# Recognising a mixed aromatic and charged surface on a DUF6265 protein

Exposed aromatic and aliphatic side chains lay among lysines and acidic residues at this site on a DUF6265 domain-containing protein from Flavobacteriia. A partner had to cover the nonpolar groups without stripping water from charges it could not compensate.

Target sequence: MLKHLFSILLLLSLSGKAIGQNTLTYNDEKGSPKATLQDVKWISGTWRGEAMGGTCEEFWDQPSGNTMLFCFKFLENDKVIFYELGHIIEADNTLFLELKHFGPDLKGWEKADEKQTFRLVKQDENRVYFDRFTFEKVSDNEINIYVVFEKSGEEMLFNYKREKS

Starting 79-residue helical minibinder: MKKRITEEEALKLMEAAFKAYKEERGIESSREEIEEMARLLVRAVNDGDDGAAFVIRLDFEGSPRALDVFLRLVEEYPS

The two are predicted to dock like this:
């Protein structure tokens, strides 16, 4: 058990890490570019990959109601460790990524009236940059998600393959 | 039977961990960040939330001293 935990930490340091090369930070003075959910519709689908020493599973709904809903599940040794529930919403002619975290018992980590919000920074042909949170289209069946852990500043890579539906 | 942690105790421990993190990495943390992590610690200890513990560990990756503060706590409050 202790040896396995040490190995997980080492794997996270080696396999899923991309140091600051693929993410941007939001600048209040510049604000967000104009965007619509059609610009990010390619994120829709069921995705599976390996990160953080375990298995990541993520589902993104199709755009409706100015929203793309998503859920995320992290598994270690076939056990659920935590969930995320969130959305990309279209508001003020731009996009916001927002989410909350839950333990396996479905109890939330954020206060009832709090959430994490990631402002849109930039879009490229194959990338959508939210503050410290980047989606990259590799192909119709493969995406990358780069997330910066706020404290360490380390960039984590989630390489996802599309599950068929 | 399980040892519980109060919010005040969790906050003091997180303040110590973030102090160690600042000393090792030179990165300041906001009060809100420290309070948020303290709530995760309460979840990890009092409710056996392994995901909260996992995320705390990830956040202290890169600061062995801060991680040591957290790991000693985990041993003191076995789930």

All structures and binding effects were predicted from modelled interfaces, and none was measured. Each candidate carried substitutions in the binder and was compared with the reference, the best design up to that point.

## Isoleucine in place of Asp50

The predicted affinity conferred by Ile50 exceeded that of the starting design. Aspartate, in the third helix, had only grazed target Ile81, whereas isoleucine rested against both Ile81 and Pro104. A branched hydrocarbon presumably suited these nonpolar neighbours better than a carboxylate. This candidate became the reference.

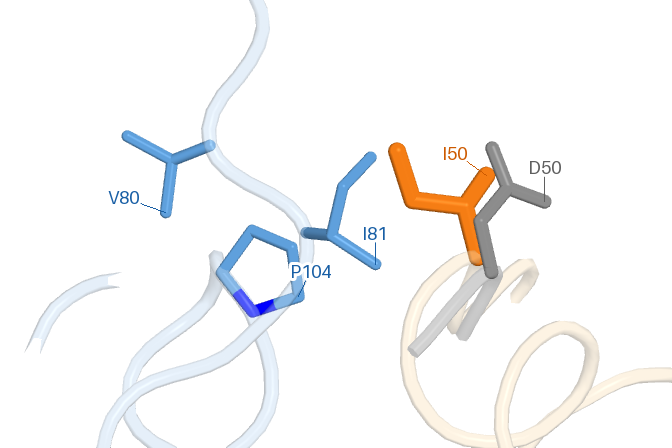
Isoleucine (orange) in place of Asp50 (gray), with target Val80, Ile81 and Pro104 (blue). The close-ups each come from a single predicted structure, whose polar contacts are dashed; the text goes by what most predictions agree on, which may be fewer bonds.

## Arginine in place of Leu58

The Arg58 variant was predicted to bind about as tightly as the reference, which was retained. Leucine, also in the third helix, had lain against target Met52 and Phe149, and arginine merely brushed them. A salt bridge gained between binder Arg39 and target Glu114 may have compensated.

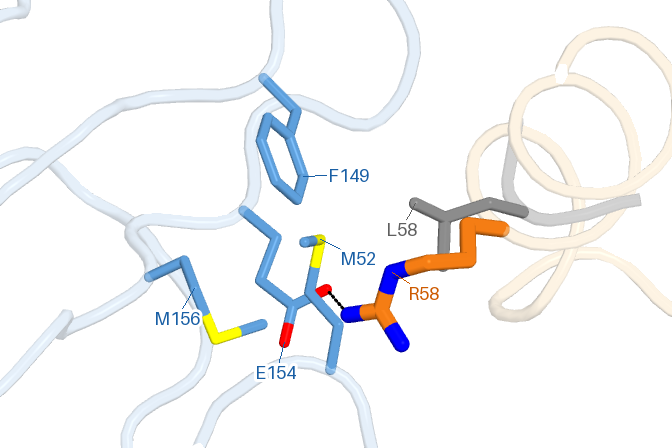
Arginine in place of Leu58, with target Met52 and Phe149.

## Leucine in place of Glu33, lysine in place of Arg57

With Leu33 and Lys57, modelled engagement remained roughly steady, and the reference stood. The pose shifted, and leucine in the second helix leaned on target Lys151, which glutamate had scarcely reached. Neither basic residue at position 57 made lasting contact with the target.

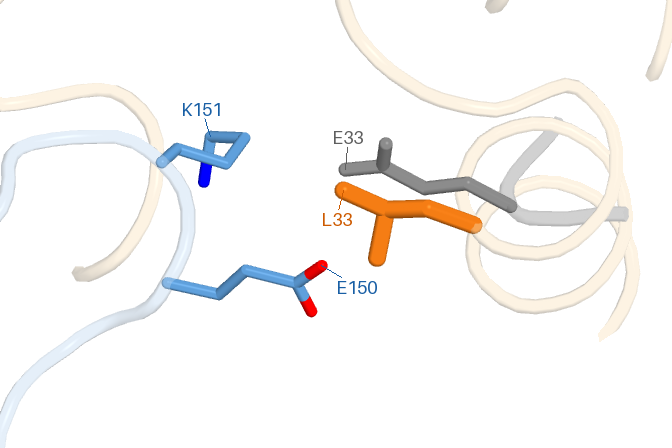
Leucine in place of Glu33, with target Glu150 and Lys151.

## Asparagine in place of Glu33, histidine in place of Arg57

The predicted affinity conferred by Asn33 and His57 trailed far behind that of the reference. No reliable pose emerged, and the pair was discarded. The original residues had made little or no contact with the target, so contacts did not explain the loss.

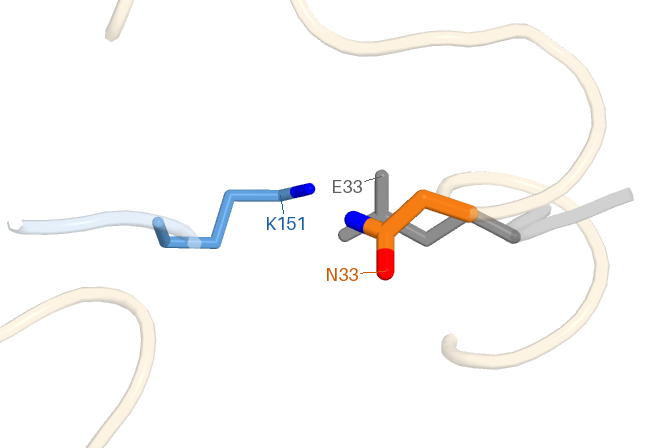
Asparagine in place of Glu33, with target Lys151.

## Leucine in place of Arg57, glycine in place of Phe60

The Leu57, Gly60 variant was predicted to bind far less tightly and was dropped. Neither original residue had steadily touched the target, yet the candidate could not be placed with confidence. Glycine may have destabilised the third helix, although its effect was not isolated.

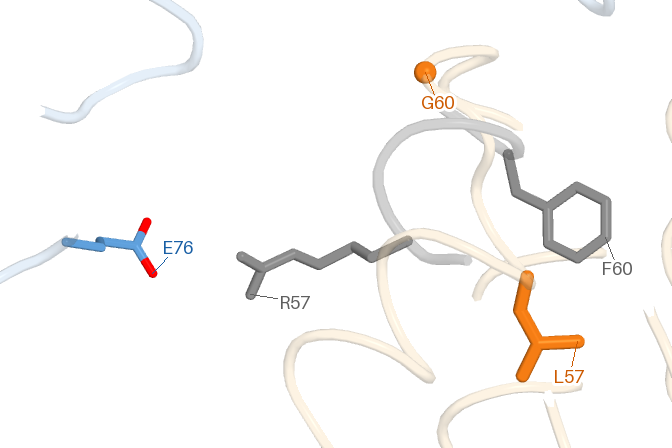
Glycine in place of Phe60 and leucine in place of Arg57, laid onto the earlier pose, with target Glu76.

## Arginine in place of Phe54, alanine in place of Leu58

With Arg54 and Ala58, modelled engagement faded, and the reference was kept. Phe54 had nestled against target Met52, Phe74 and Ile81, while Leu58 had covered Met52 and Phe149. No dependable pose remained, plausibly because a charge and a methyl group could not replace that hydrophobic face.

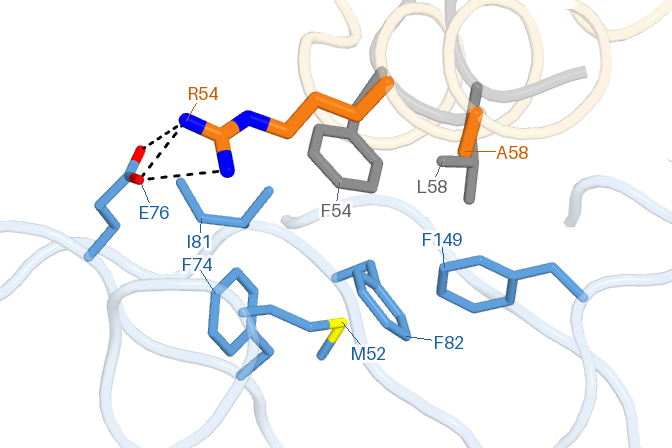
Arginine in place of Phe54 and alanine in place of Leu58, with target Met52, Phe74, Ile81 and Phe149.

## Aspartate in place of Glu33, leucine in place of Asp47

Predicted affinity with Asp33 and Leu47 fell far short of the reference, and both were rejected. In the second helix, Glu33 had only skimmed target Lys151, and Asp47 target Lys107. Such marginal contacts did not account for the lack of a credible pose.

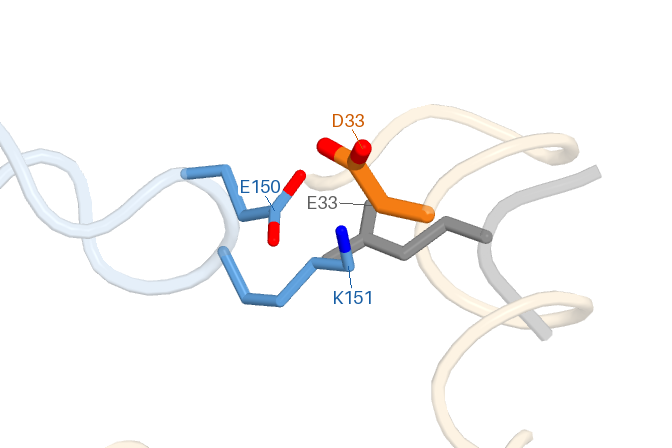
Aspartate in place of Glu33, with target Glu150 and Lys151.

## Arginine in place of Leu40, aspartate in place of Ile50

The Arg40, Asp50 variant was computed to bind much less tightly and was set aside, with no trustworthy pose. It gave up the Ile50 contacts with target Ile81 and Pro104, and put a charge where Leu40 had met target Trp109. Because the starting design had accommodated Asp50, Arg40 probably contributed to the loss.

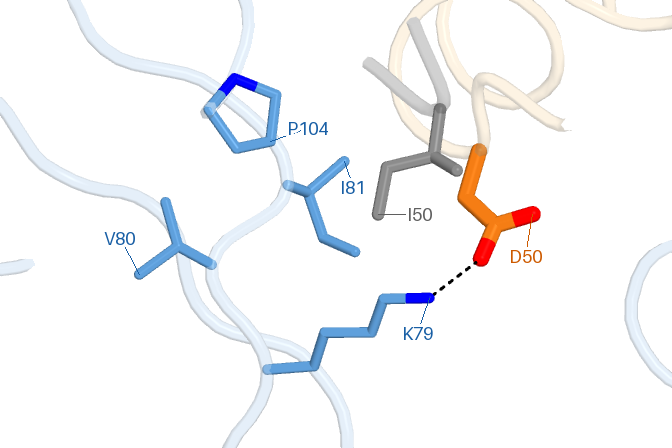
Aspartate in place of Ile50, with target Ile81 and Pro104.

## Aspartate in place of Tyr21, tyrosine in place of Glu36

With Asp21 and Tyr36, modelled engagement intensified greatly. In the first helix, aspartate exchanged tyrosine's packing against target Lys151 for a salt bridge. In the second, where Glu36 had made no persistent contact, tyrosine lay against target Trp109 and Glu110 and hydrogen-bonded to the latter. A ring bearing a hydroxyl seemed well matched to that partly aromatic, partly polar patch. The substitutions were not tested separately, and both entered the new reference.

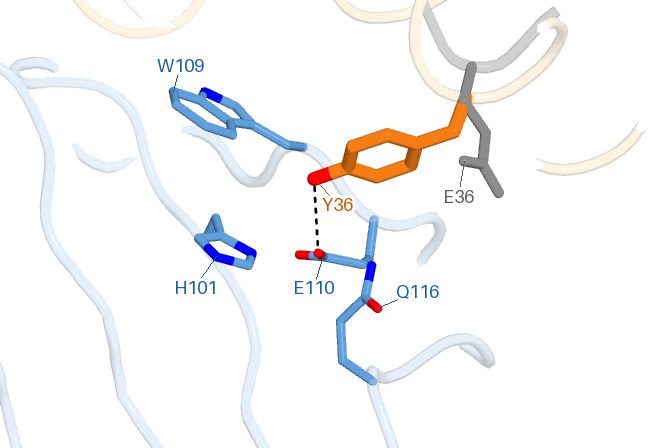
Tyrosine in place of Glu36, with target Trp109 and Glu110.

## Histidine in place of Asp21, lysine in place of Leu58

The predicted affinity conferred by His21 and Lys58 roughly equalled that of the reference, which stayed. Histidine packed against target Lys151 and hydrogen-bonded to its backbone, suggesting that the salt bridge was replaceable. Lysine lost target Met52 but kept Phe149, presumably through its methylene chain.

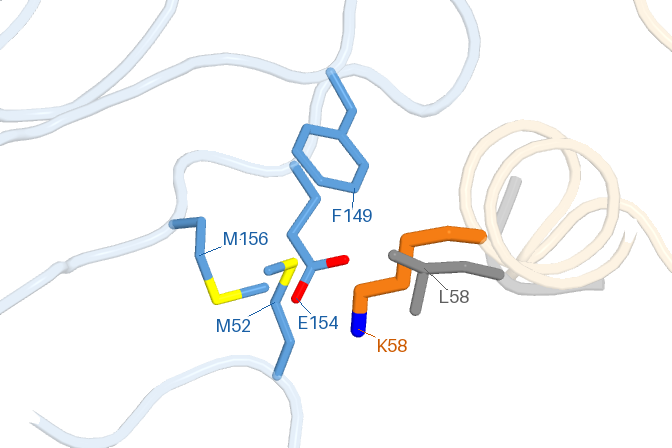
Lysine in place of Leu58, with target Met52 and Phe149.

## Arginine in place of both Phe54 and Phe60

The Arg54, Arg60 variant was predicted to bind far less tightly and was abandoned. Arg54 formed a salt bridge with target Glu76 but surrendered the packing against Met52, Phe74 and Ile81. Arg60 lost the phenylalanine's contact with target Lys151, and the salt bridge from binder Asp21 also vanished. The new ion pair apparently could not repay these losses.

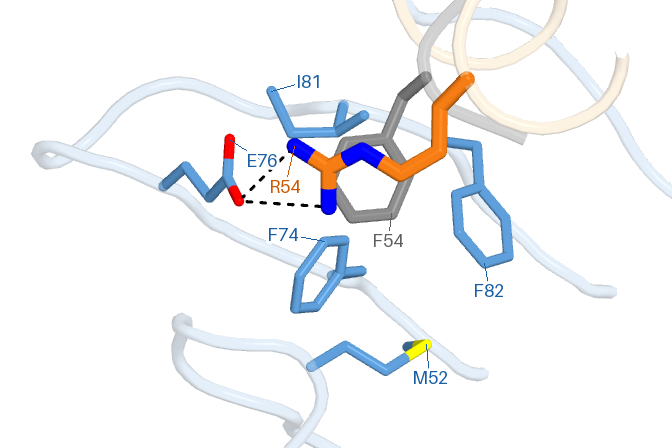
Arginine in place of Phe54, with target Met52, Phe74, Glu76 and Ile81.

## Tyrosine in place of Ala44, threonine in place of Asp59

With Tyr44 and Thr59, modelled engagement held about level, leaving the reference unchanged. Position 44, in the second helix, had no stable target contact before or after. Threonine, like aspartate, only grazed target Lys151.

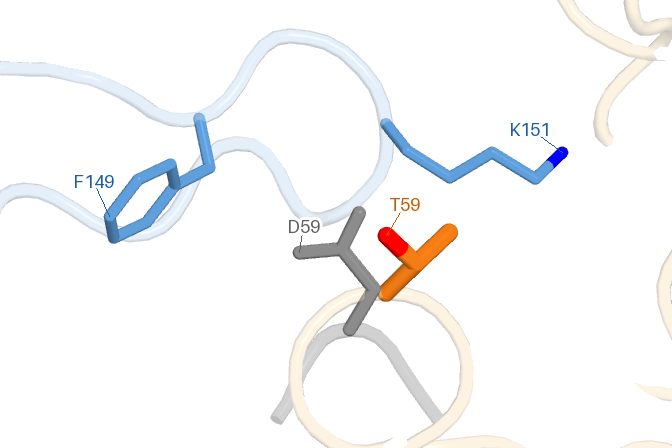
Threonine in place of Asp59, with target Phe149 and Lys151.

## Tyrosine in place of Ala44, methionine in place of Val55

Predicted affinity with Tyr44 and Met55 surpassed that of the reference. In the third helix, valine had touched target Trp109, and the longer, flexible methionine reached Phe82 as well. Binder Asp59 also gained a salt bridge with target Lys151. Tyr44 again made no lasting contact, so methionine was the likelier cause, though it was never tested alone. Both were carried forward.

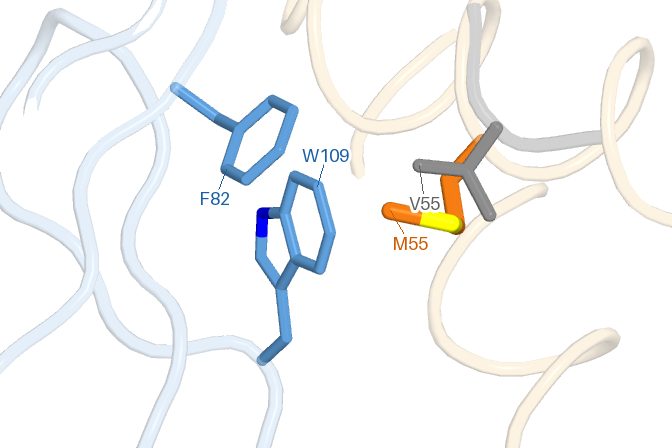
Methionine in place of Val55, with target Phe82 and Trp109.

## Lysine in place of Arg25, tyrosine in place of Leu40

The Lys25, Tyr40 variant was predicted to bind far less tightly and was not kept. Arg25 had sat near the like charge of target Lys151, and lysine preserved that charge. Tyrosine may have fitted poorly where Leu40 met target Trp109, but without a reliable pose this remained conjecture.

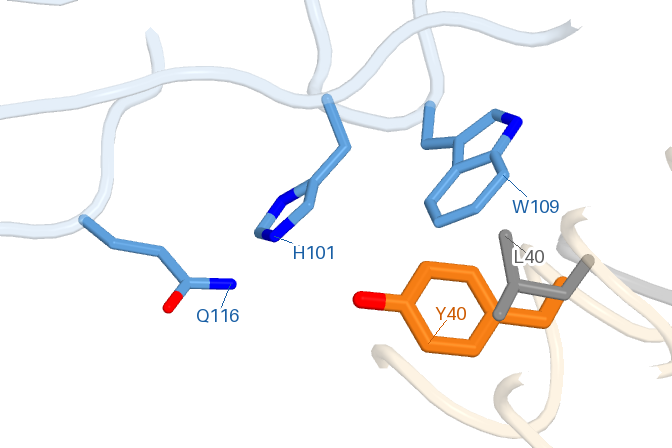
Tyrosine in place of Leu40, with target His101, Trp109 and Gln116.

## Histidine in place of Glu32, lysine in place of Leu58

With His32 and Lys58, modelled engagement was essentially unchanged, and the reference stood. Histidine lightly touched target Glu114, whereas glutamate had made no steady contact. Lysine, like leucine, lay against target Phe149.

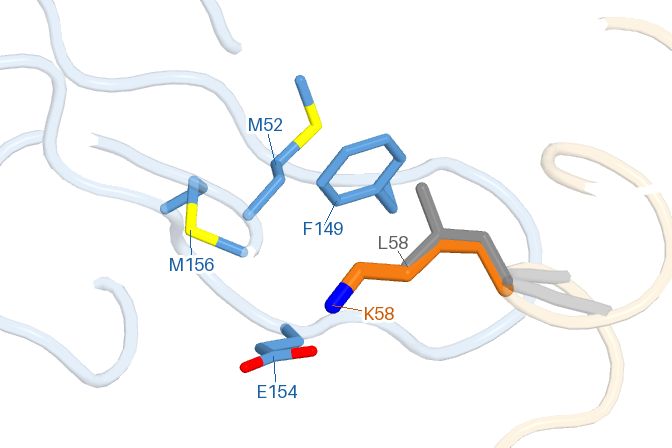
Lysine in place of Leu58, with target Met52 and Phe149.

## The resulting design and the demands of the site

The best design carried Asp21, Tyr36, Tyr44, Ile50 and Met55. Its interface was confidently modelled, and its predicted binding far exceeded that of the starting design.

Final sequence: MKKRITEEEALKLMEAAFKADKEERGIESSREEIEYMARLLVRYVNDGDIGAAFMIRLDFEGSPRALDVFLRLVEEYPS

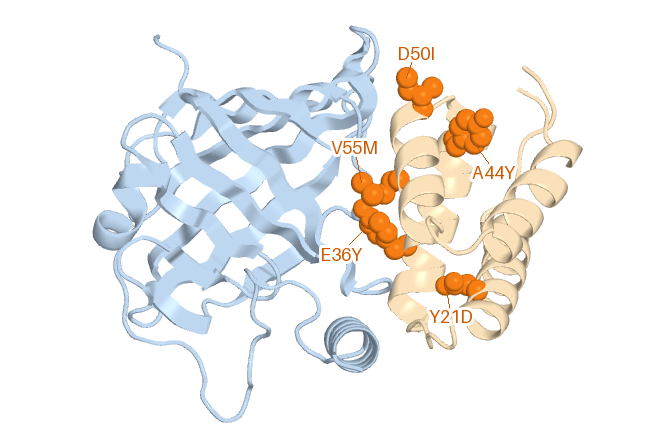
The final complex, with the target pale blue, the binder pale orange and the substituted side chains as orange spheres.

The predictions favoured a nonpolar centre on the binder's third helix: isoleucine at 50 against target Ile81, phenylalanine at 54 against target Met52, Phe74, Ile81 and Phe82, and methionine at 55 between target Phe82 and Trp109. Binder Gly51 added a backbone hydrogen bond to target Ile81. Binder Tyr36, Leu40 and Ala52 gathered around target Trp109, to which binder Asp49 hydrogen-bonded.

Around this centre, the favoured design paired opposite charges: binder Asp21 and Asp59 with target Lys151, binder Arg39 with target Glu114, and binder Arg43 with target Asp105. Position 21 also accepted histidine, and position 58 accepted long basic side chains.

The predictions argued against arginine at binder position 54, arginine or tyrosine at 40, glycine or arginine at 60, and short polar residues at 33. Each appeared only alongside another substitution, so these cautions remained provisional.